Nanobody mutations against an XRE family transcriptional regulator

The starting design was a nanobody (VHH) modelled against an XRE family transcriptional regulator from Alphaproteobacteria, possibly just one domain of that protein. All structures and binding effects here were computed, and none was measured in an experiment.

Target sequence: MDIPSPEELVFKIEAFIARHEMAETRFGRDAVRDPNLLSDLRAGQRLPGLTKLNRIADFMRQKDAVLDAPVHADSVTTAGVAAS

Starting nanobody: QVQLQESGGGLVEAGGSLRLSCLGSGLISSLDLMGWFRQAPGKEREFVASIVTRTGATNYADSVKGRFTISRDNAKNTVYLQMSSLKPEDTAVYYCAGVLRSGEIVWGQGTQVTVSS

This is the structural model for those sequences.
């Protein structure tokens, strides 16, 4: 994982927000429980700490994996046998 | 693998205009956001403008609002930056950028824009 500049991080998050059609405040709330995340990044010239960066990266990876996942990746069932 | 190539840089007088182009190759449809950054000597690379590929929505740095326009020609896989009312402070290497699905940024090689007074 590369550590981006604050403006590069915002650029990555804006791309994510566009792909998932979500609000900036929702992104901050869901990723790090801070609805002001993006406004603070734009106002400041420093990255959040490493823990927050990892939570942001993990949130984005998890949401992208769901978007691209085959419907049946871990829930594949044989014909009529699924306890699922 | 997406590759980006900028063109259109050069020397221009203050108050002048210049149009940068960013030609993409590979799976450009996989980029949800494209844009431009710039880096002046001794400074960090800074955001200039972005365009959402699917919707065409744009965003601009405050320092260029009203002077620069980003646009995209989907048929040519090309993103443009129209620069007007250029100032010496706009002198920089301009980089085209896009965001891969992995969250990583793809960068072009950069094109020099020099604004003389």

Numbering is sequential along each chain and follows no antibody scheme. The nanobody lay along the target helix that carries E7 to R19. Binder residues L33, F37, F47, S50, A97, V99 and I105 gathered around the target's F11, while W107 rested on target E8. Salt bridges joined binder D32, R45, R54 and R101 to target R19, E8, E21 and D68, respectively. This design was the first baseline, the running best from which each candidate was made and against which it was judged.

1. L33D/G103S changed a CDR1 leucine lying against target F11, E14 and A15, and a CDR3 glycine that grazed target K12. The candidate scored below the baseline. S103 gained a hydrogen bond to target R19, and D33 kept contact with F11 and A15, but its carboxylate sat close to that of E14. Charge repulsion was a plausible cost, although the two mutations were not separated.

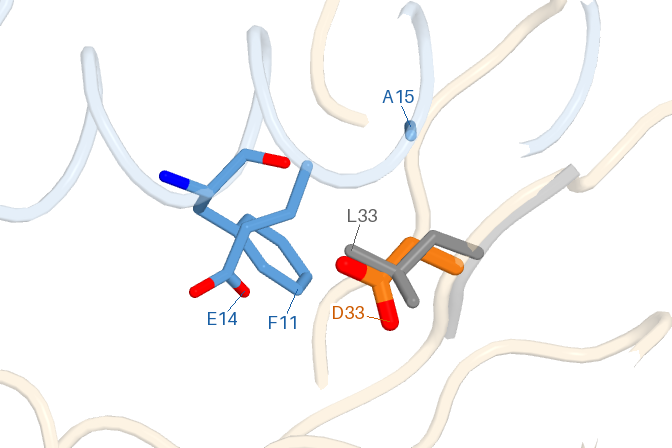
L33D beside target F11, E14 and A15, with the old side chain in gray, the new one in orange and target residues in blue. In every panel, a dashed line is a polar contact in that particular model; only those that persist from model to model count as bonds in the text.

2. D32E/L33A altered neighbours in CDR1: D32 touched target A15 and paired with R19, while L33 covered target F11, E14 and A15. The modelled interface deteriorated. E32 preserved the aspartate's contacts, but A33 no longer reached E14. A smaller hydrophobic surface at position 33 may have contributed, as may the longer acid at 32.

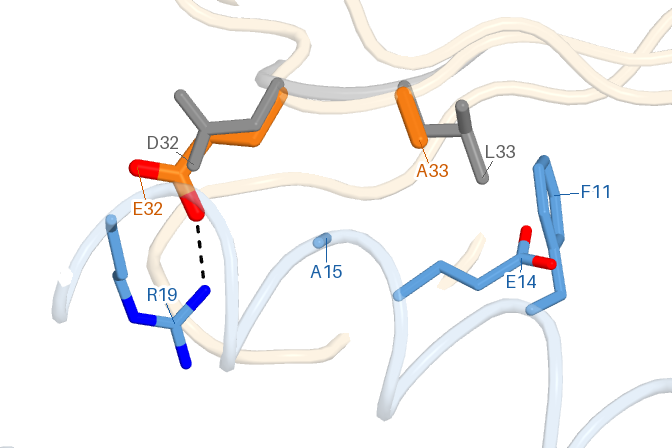
D32E and L33A with target F11, E14, A15 and R19.

3. G35P replaced a CDR1 glycine that only brushed target F11. It was predicted to be very harmful, and the nanobody could no longer be placed reliably on the target. Proline restricts the backbone and removes an amide hydrogen, so it may have distorted the strand beneath F11.

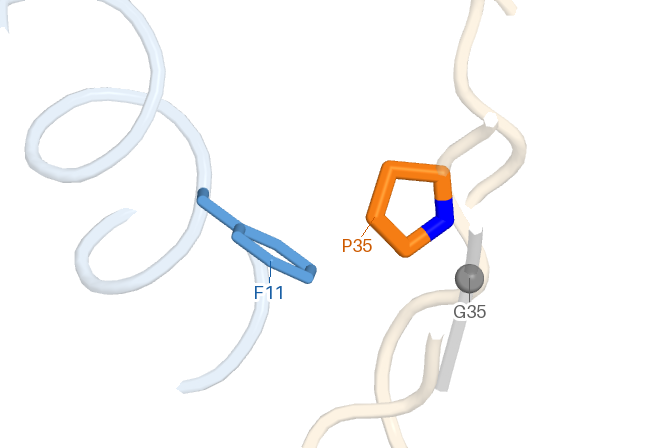
G35P and target F11.

4. D32E/S50G lengthened the acid that met target A15 and R19, and removed a CDR2 side chain resting on target F11. The pair was expected to hurt. E32 held the salt bridge but lost A15, and G50 made no lasting contact with the target. Either loss of packing could have been responsible.

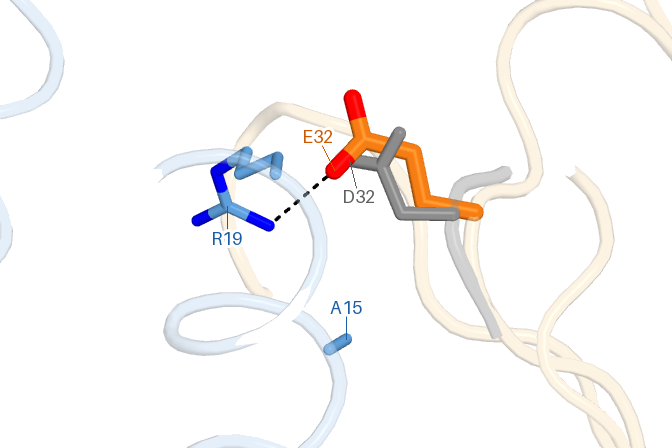
D32E with target A15 and R19.

5. A57T/E104R changed positions in CDR2 and CDR3 that had no regular contact with the target. The mutations were predicted to be harmless but brought no gain, and were not kept. Neither new side chain engaged the target, which probably explained why even a charge reversal was tolerated.

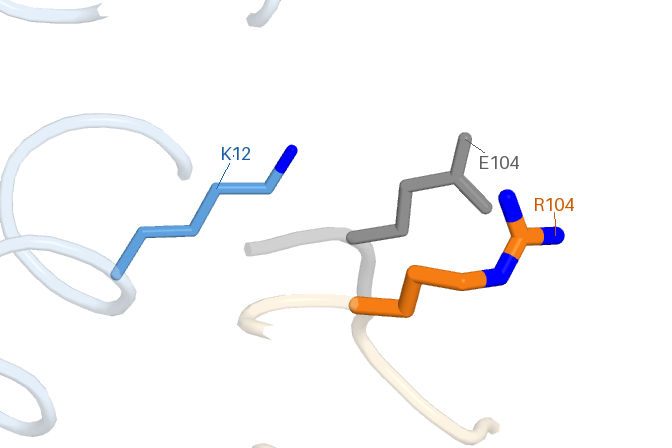
E104R shown with target K12.

6. S30N/V99G changed a CDR1 serine with no stable target partner and a CDR3 valine set against target F11, K12 and A15. The modelled interface improved, and this candidate became the baseline. N30 stayed out of contact and G99 only skimmed F11 and A15, but new hydrogen bonds linked binder R54 to the target's A18 backbone and the binder's L100 backbone to target R19. Removing the valine may have let CDR3 settle differently on the helix, though neither mutation was tested alone.

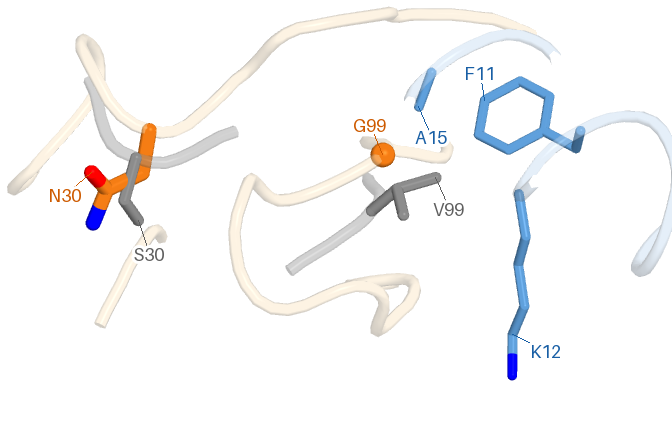
V99G and S30N with target F11, K12 and A15.

7. G35W/G98F put aromatic rings in place of CDR1 and CDR3 glycines that each lightly touched target F11. The candidate scored far below the baseline and had no dependable binding pose. The glycines probably left room for the F11 ring, and one or both replacements would have crowded it.

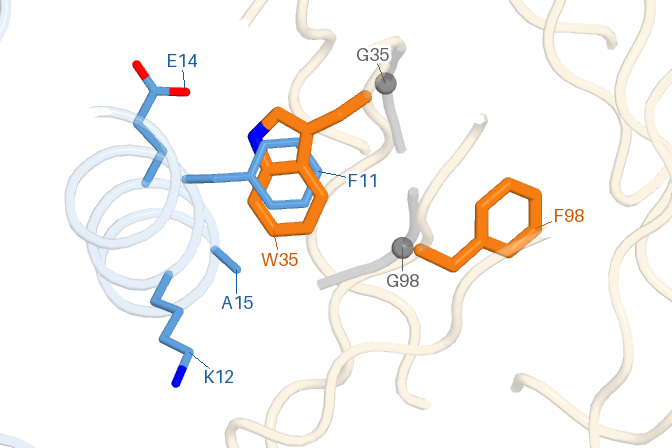
G35W and G98F laid onto the earlier design's pose, with target F11, K12, E14 and A15.

8. L33D, this time alone, replaced the leucine covering target F11, E14 and A15. The modelled interface deteriorated sharply, leaving no trustworthy pose. An acid was presumably a poor match for a hydrophobic patch bordered by E14. The penalty exceeded that in candidate 1, but the two sequences also differed at positions 30, 99 and 103, so the cause of that gap was unclear.

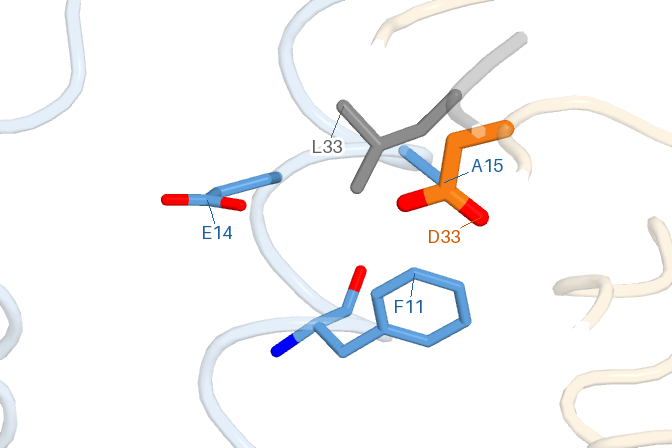
L33D with target F11, E14 and A15.

9. R54K/R101A changed two arginines. R54 in CDR2 paired with target E21 and hydrogen-bonded to the A18 backbone; R101 in CDR3 leaned on target L67 and paired with D68. The combination was predicted to be harmful. K54 retained only the salt bridge, and A101 made just glancing contact with target R19 and D64. Losses at either end of the interface could have accounted for the decline.

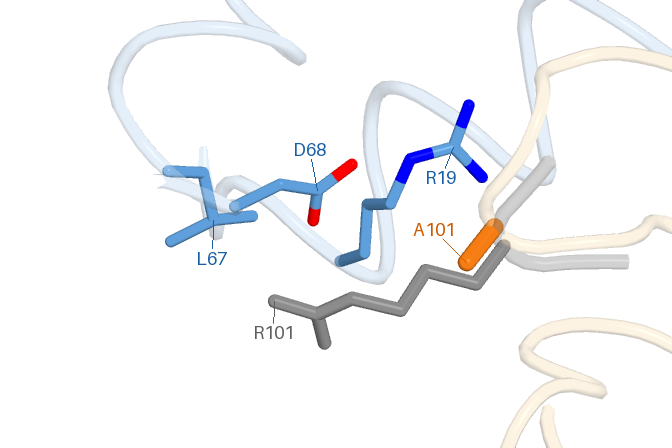
R101A with target R19, L67 and D68.

10. D32E alone added a methylene to the acid that contacted target A15 and R19. It scored below the baseline. The salt bridge to R19 survived, but the A15 contact disappeared, as did the hydrogen bond from binder R54 to target A18. With the charge unchanged, the shorter aspartate appeared to offer the better fit.

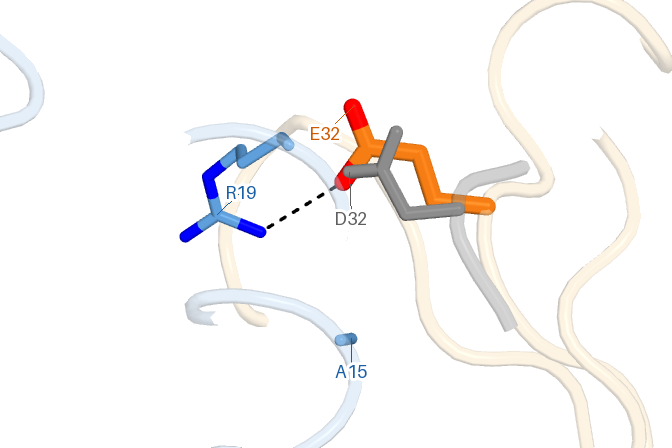
D32E beside target A15 and R19.

11. L33P/N59Y replaced the leucine over target F11, E14 and A15, and a CDR2 asparagine hydrogen-bonded to E14. The pair was expected to hurt badly. P33 touched the same residues as the leucine, and Y59 lay against target R42 and hydrogen-bonded to it. However, the nanobody shifted, and its D32 lost both A15 and R19 on the target. Either a proline-constrained CDR1 or the tyrosine's new partner might have driven the shift.

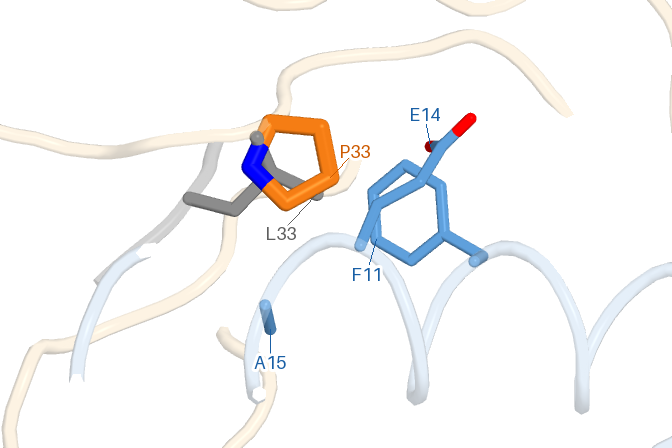
L33P with target F11, E14 and A15.

12. R101I/E104D changed the CDR3 arginine that reached target L67 and D68, and a glutamate in faint contact with target K12. The modelled interface deteriorated. I101 made a backbone hydrogen bond to target R19, D104 had no consistent partner, and binder R54 lost its bond to target A18. As in candidate 9, giving up the polar link to D68 was a likely contributor.

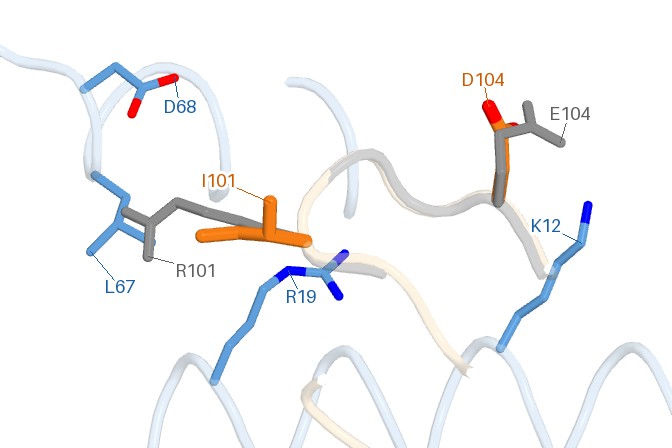
R101I and E104D with target K12, R19, L67 and D68.

13. D32I put a hydrophobic side chain where the aspartate met target A15 and R19. It was predicted to be harmful. I32 spread across target A15, A18 and R19, but the salt bridge was gone, along with the bond from binder R54 to A18. Broader packing apparently could not make up for those polar interactions.

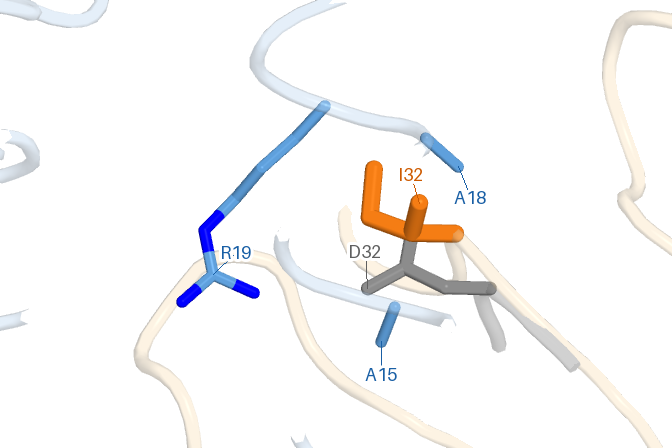
D32I with target A15, A18 and R19.

14. G103Y added an aromatic side chain at a CDR3 position that had scarcely reached target K12 and R19. The candidate scored above the baseline and replaced it. Y103 nestled among target L9, K12, A57, M60 and R61, and its backbone hydrogen-bonded to K12. Binder R101 also came to rest against target D64 and R19, despite sharing the latter's charge, while binder F47 lost its contact with target F11. The gain most likely came from the ring filling a largely hydrophobic groove between two target helices.

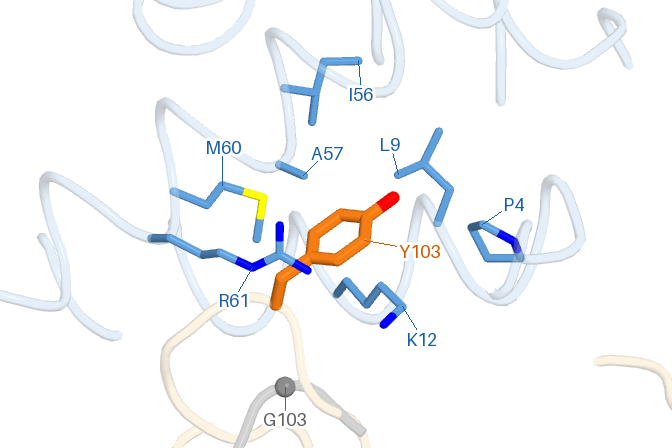
G103Y with target P4, L9, K12, I56, A57, M60 and R61.

15. L33I/Y103G exchanged the leucine on target F11, E14 and A15 for its isomer and took the tyrosine out of the groove. The modelled interface deteriorated severely. I33 kept the leucine's partners, but G103 merely grazed target K12 and R19, and binder R101 lost its packing with target R19 and D64. Emptying the groove probably explained much of this. The fall was larger than the tyrosine's earlier gain, suggesting that isoleucine carried a cost too.

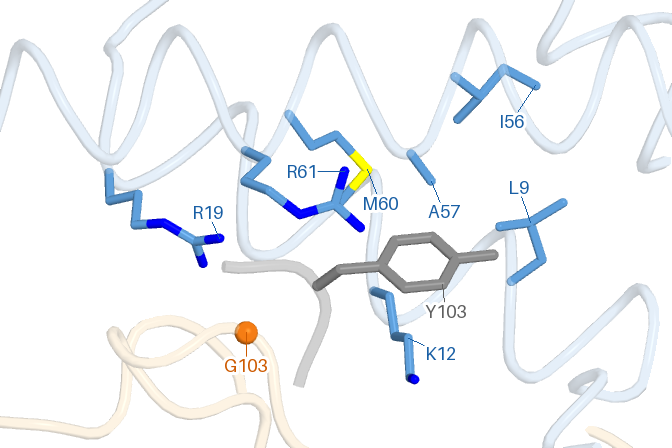
Y103G with target L9, K12, R19, I56, A57, M60 and R61.

16. V52L/L100A changed a CDR2 valine resting on target A18 and a CDR3 leucine that, in this baseline, had only marginal contact with target R19. The pair was expected to help and was carried forward. L52 touched A18 only lightly, while the A100 backbone hydrogen-bonded to R19. A smaller side chain may have eased that approach, but the gain could not be assigned to either mutation alone.

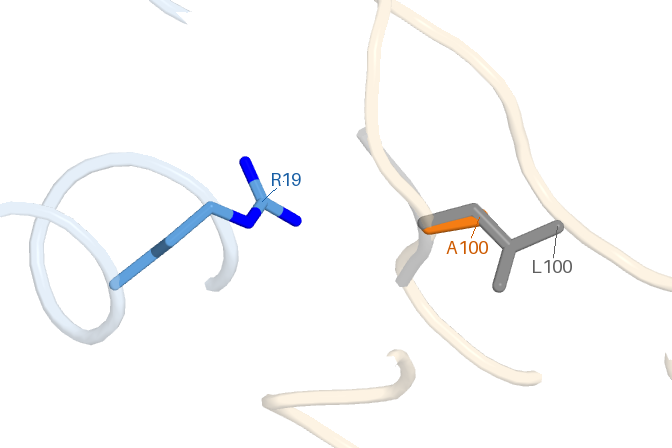
L100A and target R19.

17. L33I/I105V altered the leucine over target F11, E14 and A15, and shortened a CDR3 isoleucine lying across target E8, F11 and K12. The candidate scored far below the baseline. I33 lost E14, V105 lost E8, and the backbone of binder S102 no longer bonded to target D64. Packing around F11 seemed sensitive to exact shape, even when both replacements stayed hydrophobic.

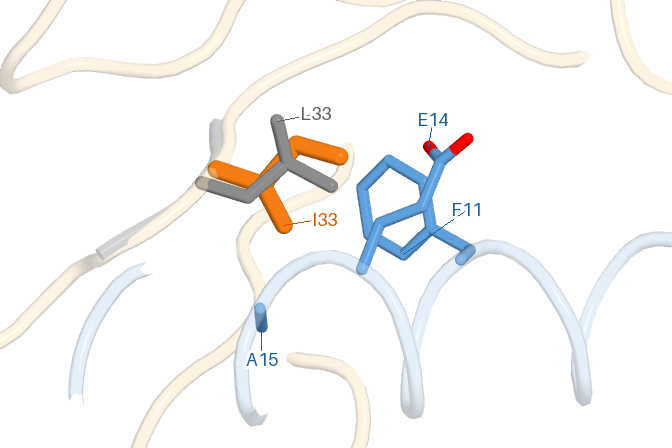
L33I with target F11, E14 and A15.

18. M34I/R101H changed a CDR1 methionine at the fringe of target F11, and the arginine that lay along target R19, D64 and L67 and paired with D68. The candidate scored about level with the baseline, which was retained. I34 remained peripheral. H101 contacted R19, D64 and D68 and hydrogen-bonded to D68, while binder A100 lost its bond to R19. Keeping a polar link to D68 and easing the repulsion from R19 may have offset the losses.

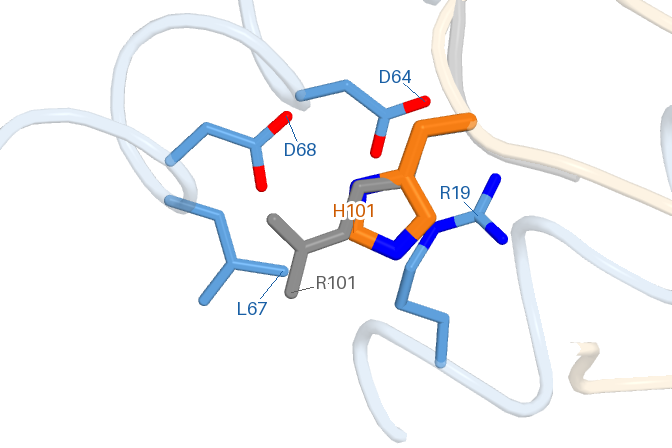
R101H with target R19, D64, L67 and D68.

The best design overall was candidate 16, which carried S30N/V52L/V99G/L100A/G103Y. It scored far above the starting nanobody, and its interface was predicted with confidence.

Final nanobody: QVQLQESGGGLVEAGGSLRLSCLGSGLISNLDLMGWFRQAPGKEREFVASILTRTGATNYADSVKGRFTISRDNAKNTVYLQMSSLKPEDTAVYYCAGGARSYEIVWGQGTQVTVSS

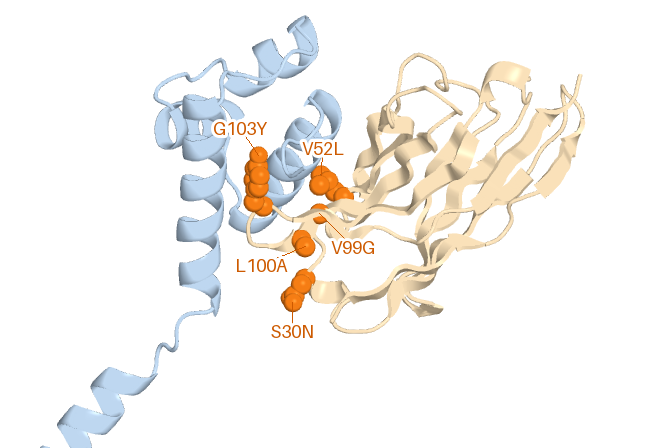
The whole final complex, with the target in pale blue, the binder in pale orange and side chains that differ from the start as orange spheres.

The predictions favored a binder that closely surrounded target F11 with the nonpolar side chains of L33, F37, A97 and I105, with glycines at 35 and 98 apparently leaving room for the ring. They also favored tyrosine at binder position 103, reaching into the target groove lined by L9, K12, A57, M60 and R61. Small residues at 99 and 100 accompanied gains, though each arrived with another mutation.

Around that core, the preferred design matched the target's charges: binder D32 with R19, R45 with E8, R54 with E21, and R101 with D68, where a hydrogen-bonding histidine also appeared acceptable. The binder's backbone added hydrogen bonds from F47, A100, S102 and Y103 to target E7, R19, D64 and K12, respectively.

The predictions argued against lengthening or neutralizing D32, placing proline at 35, adding bulky rings at 35 and 98 together, and abandoning the polar contact at 101. Every candidate that replaced L33 fared worse, although only aspartate was tested alone, so leucine remained the favored choice there.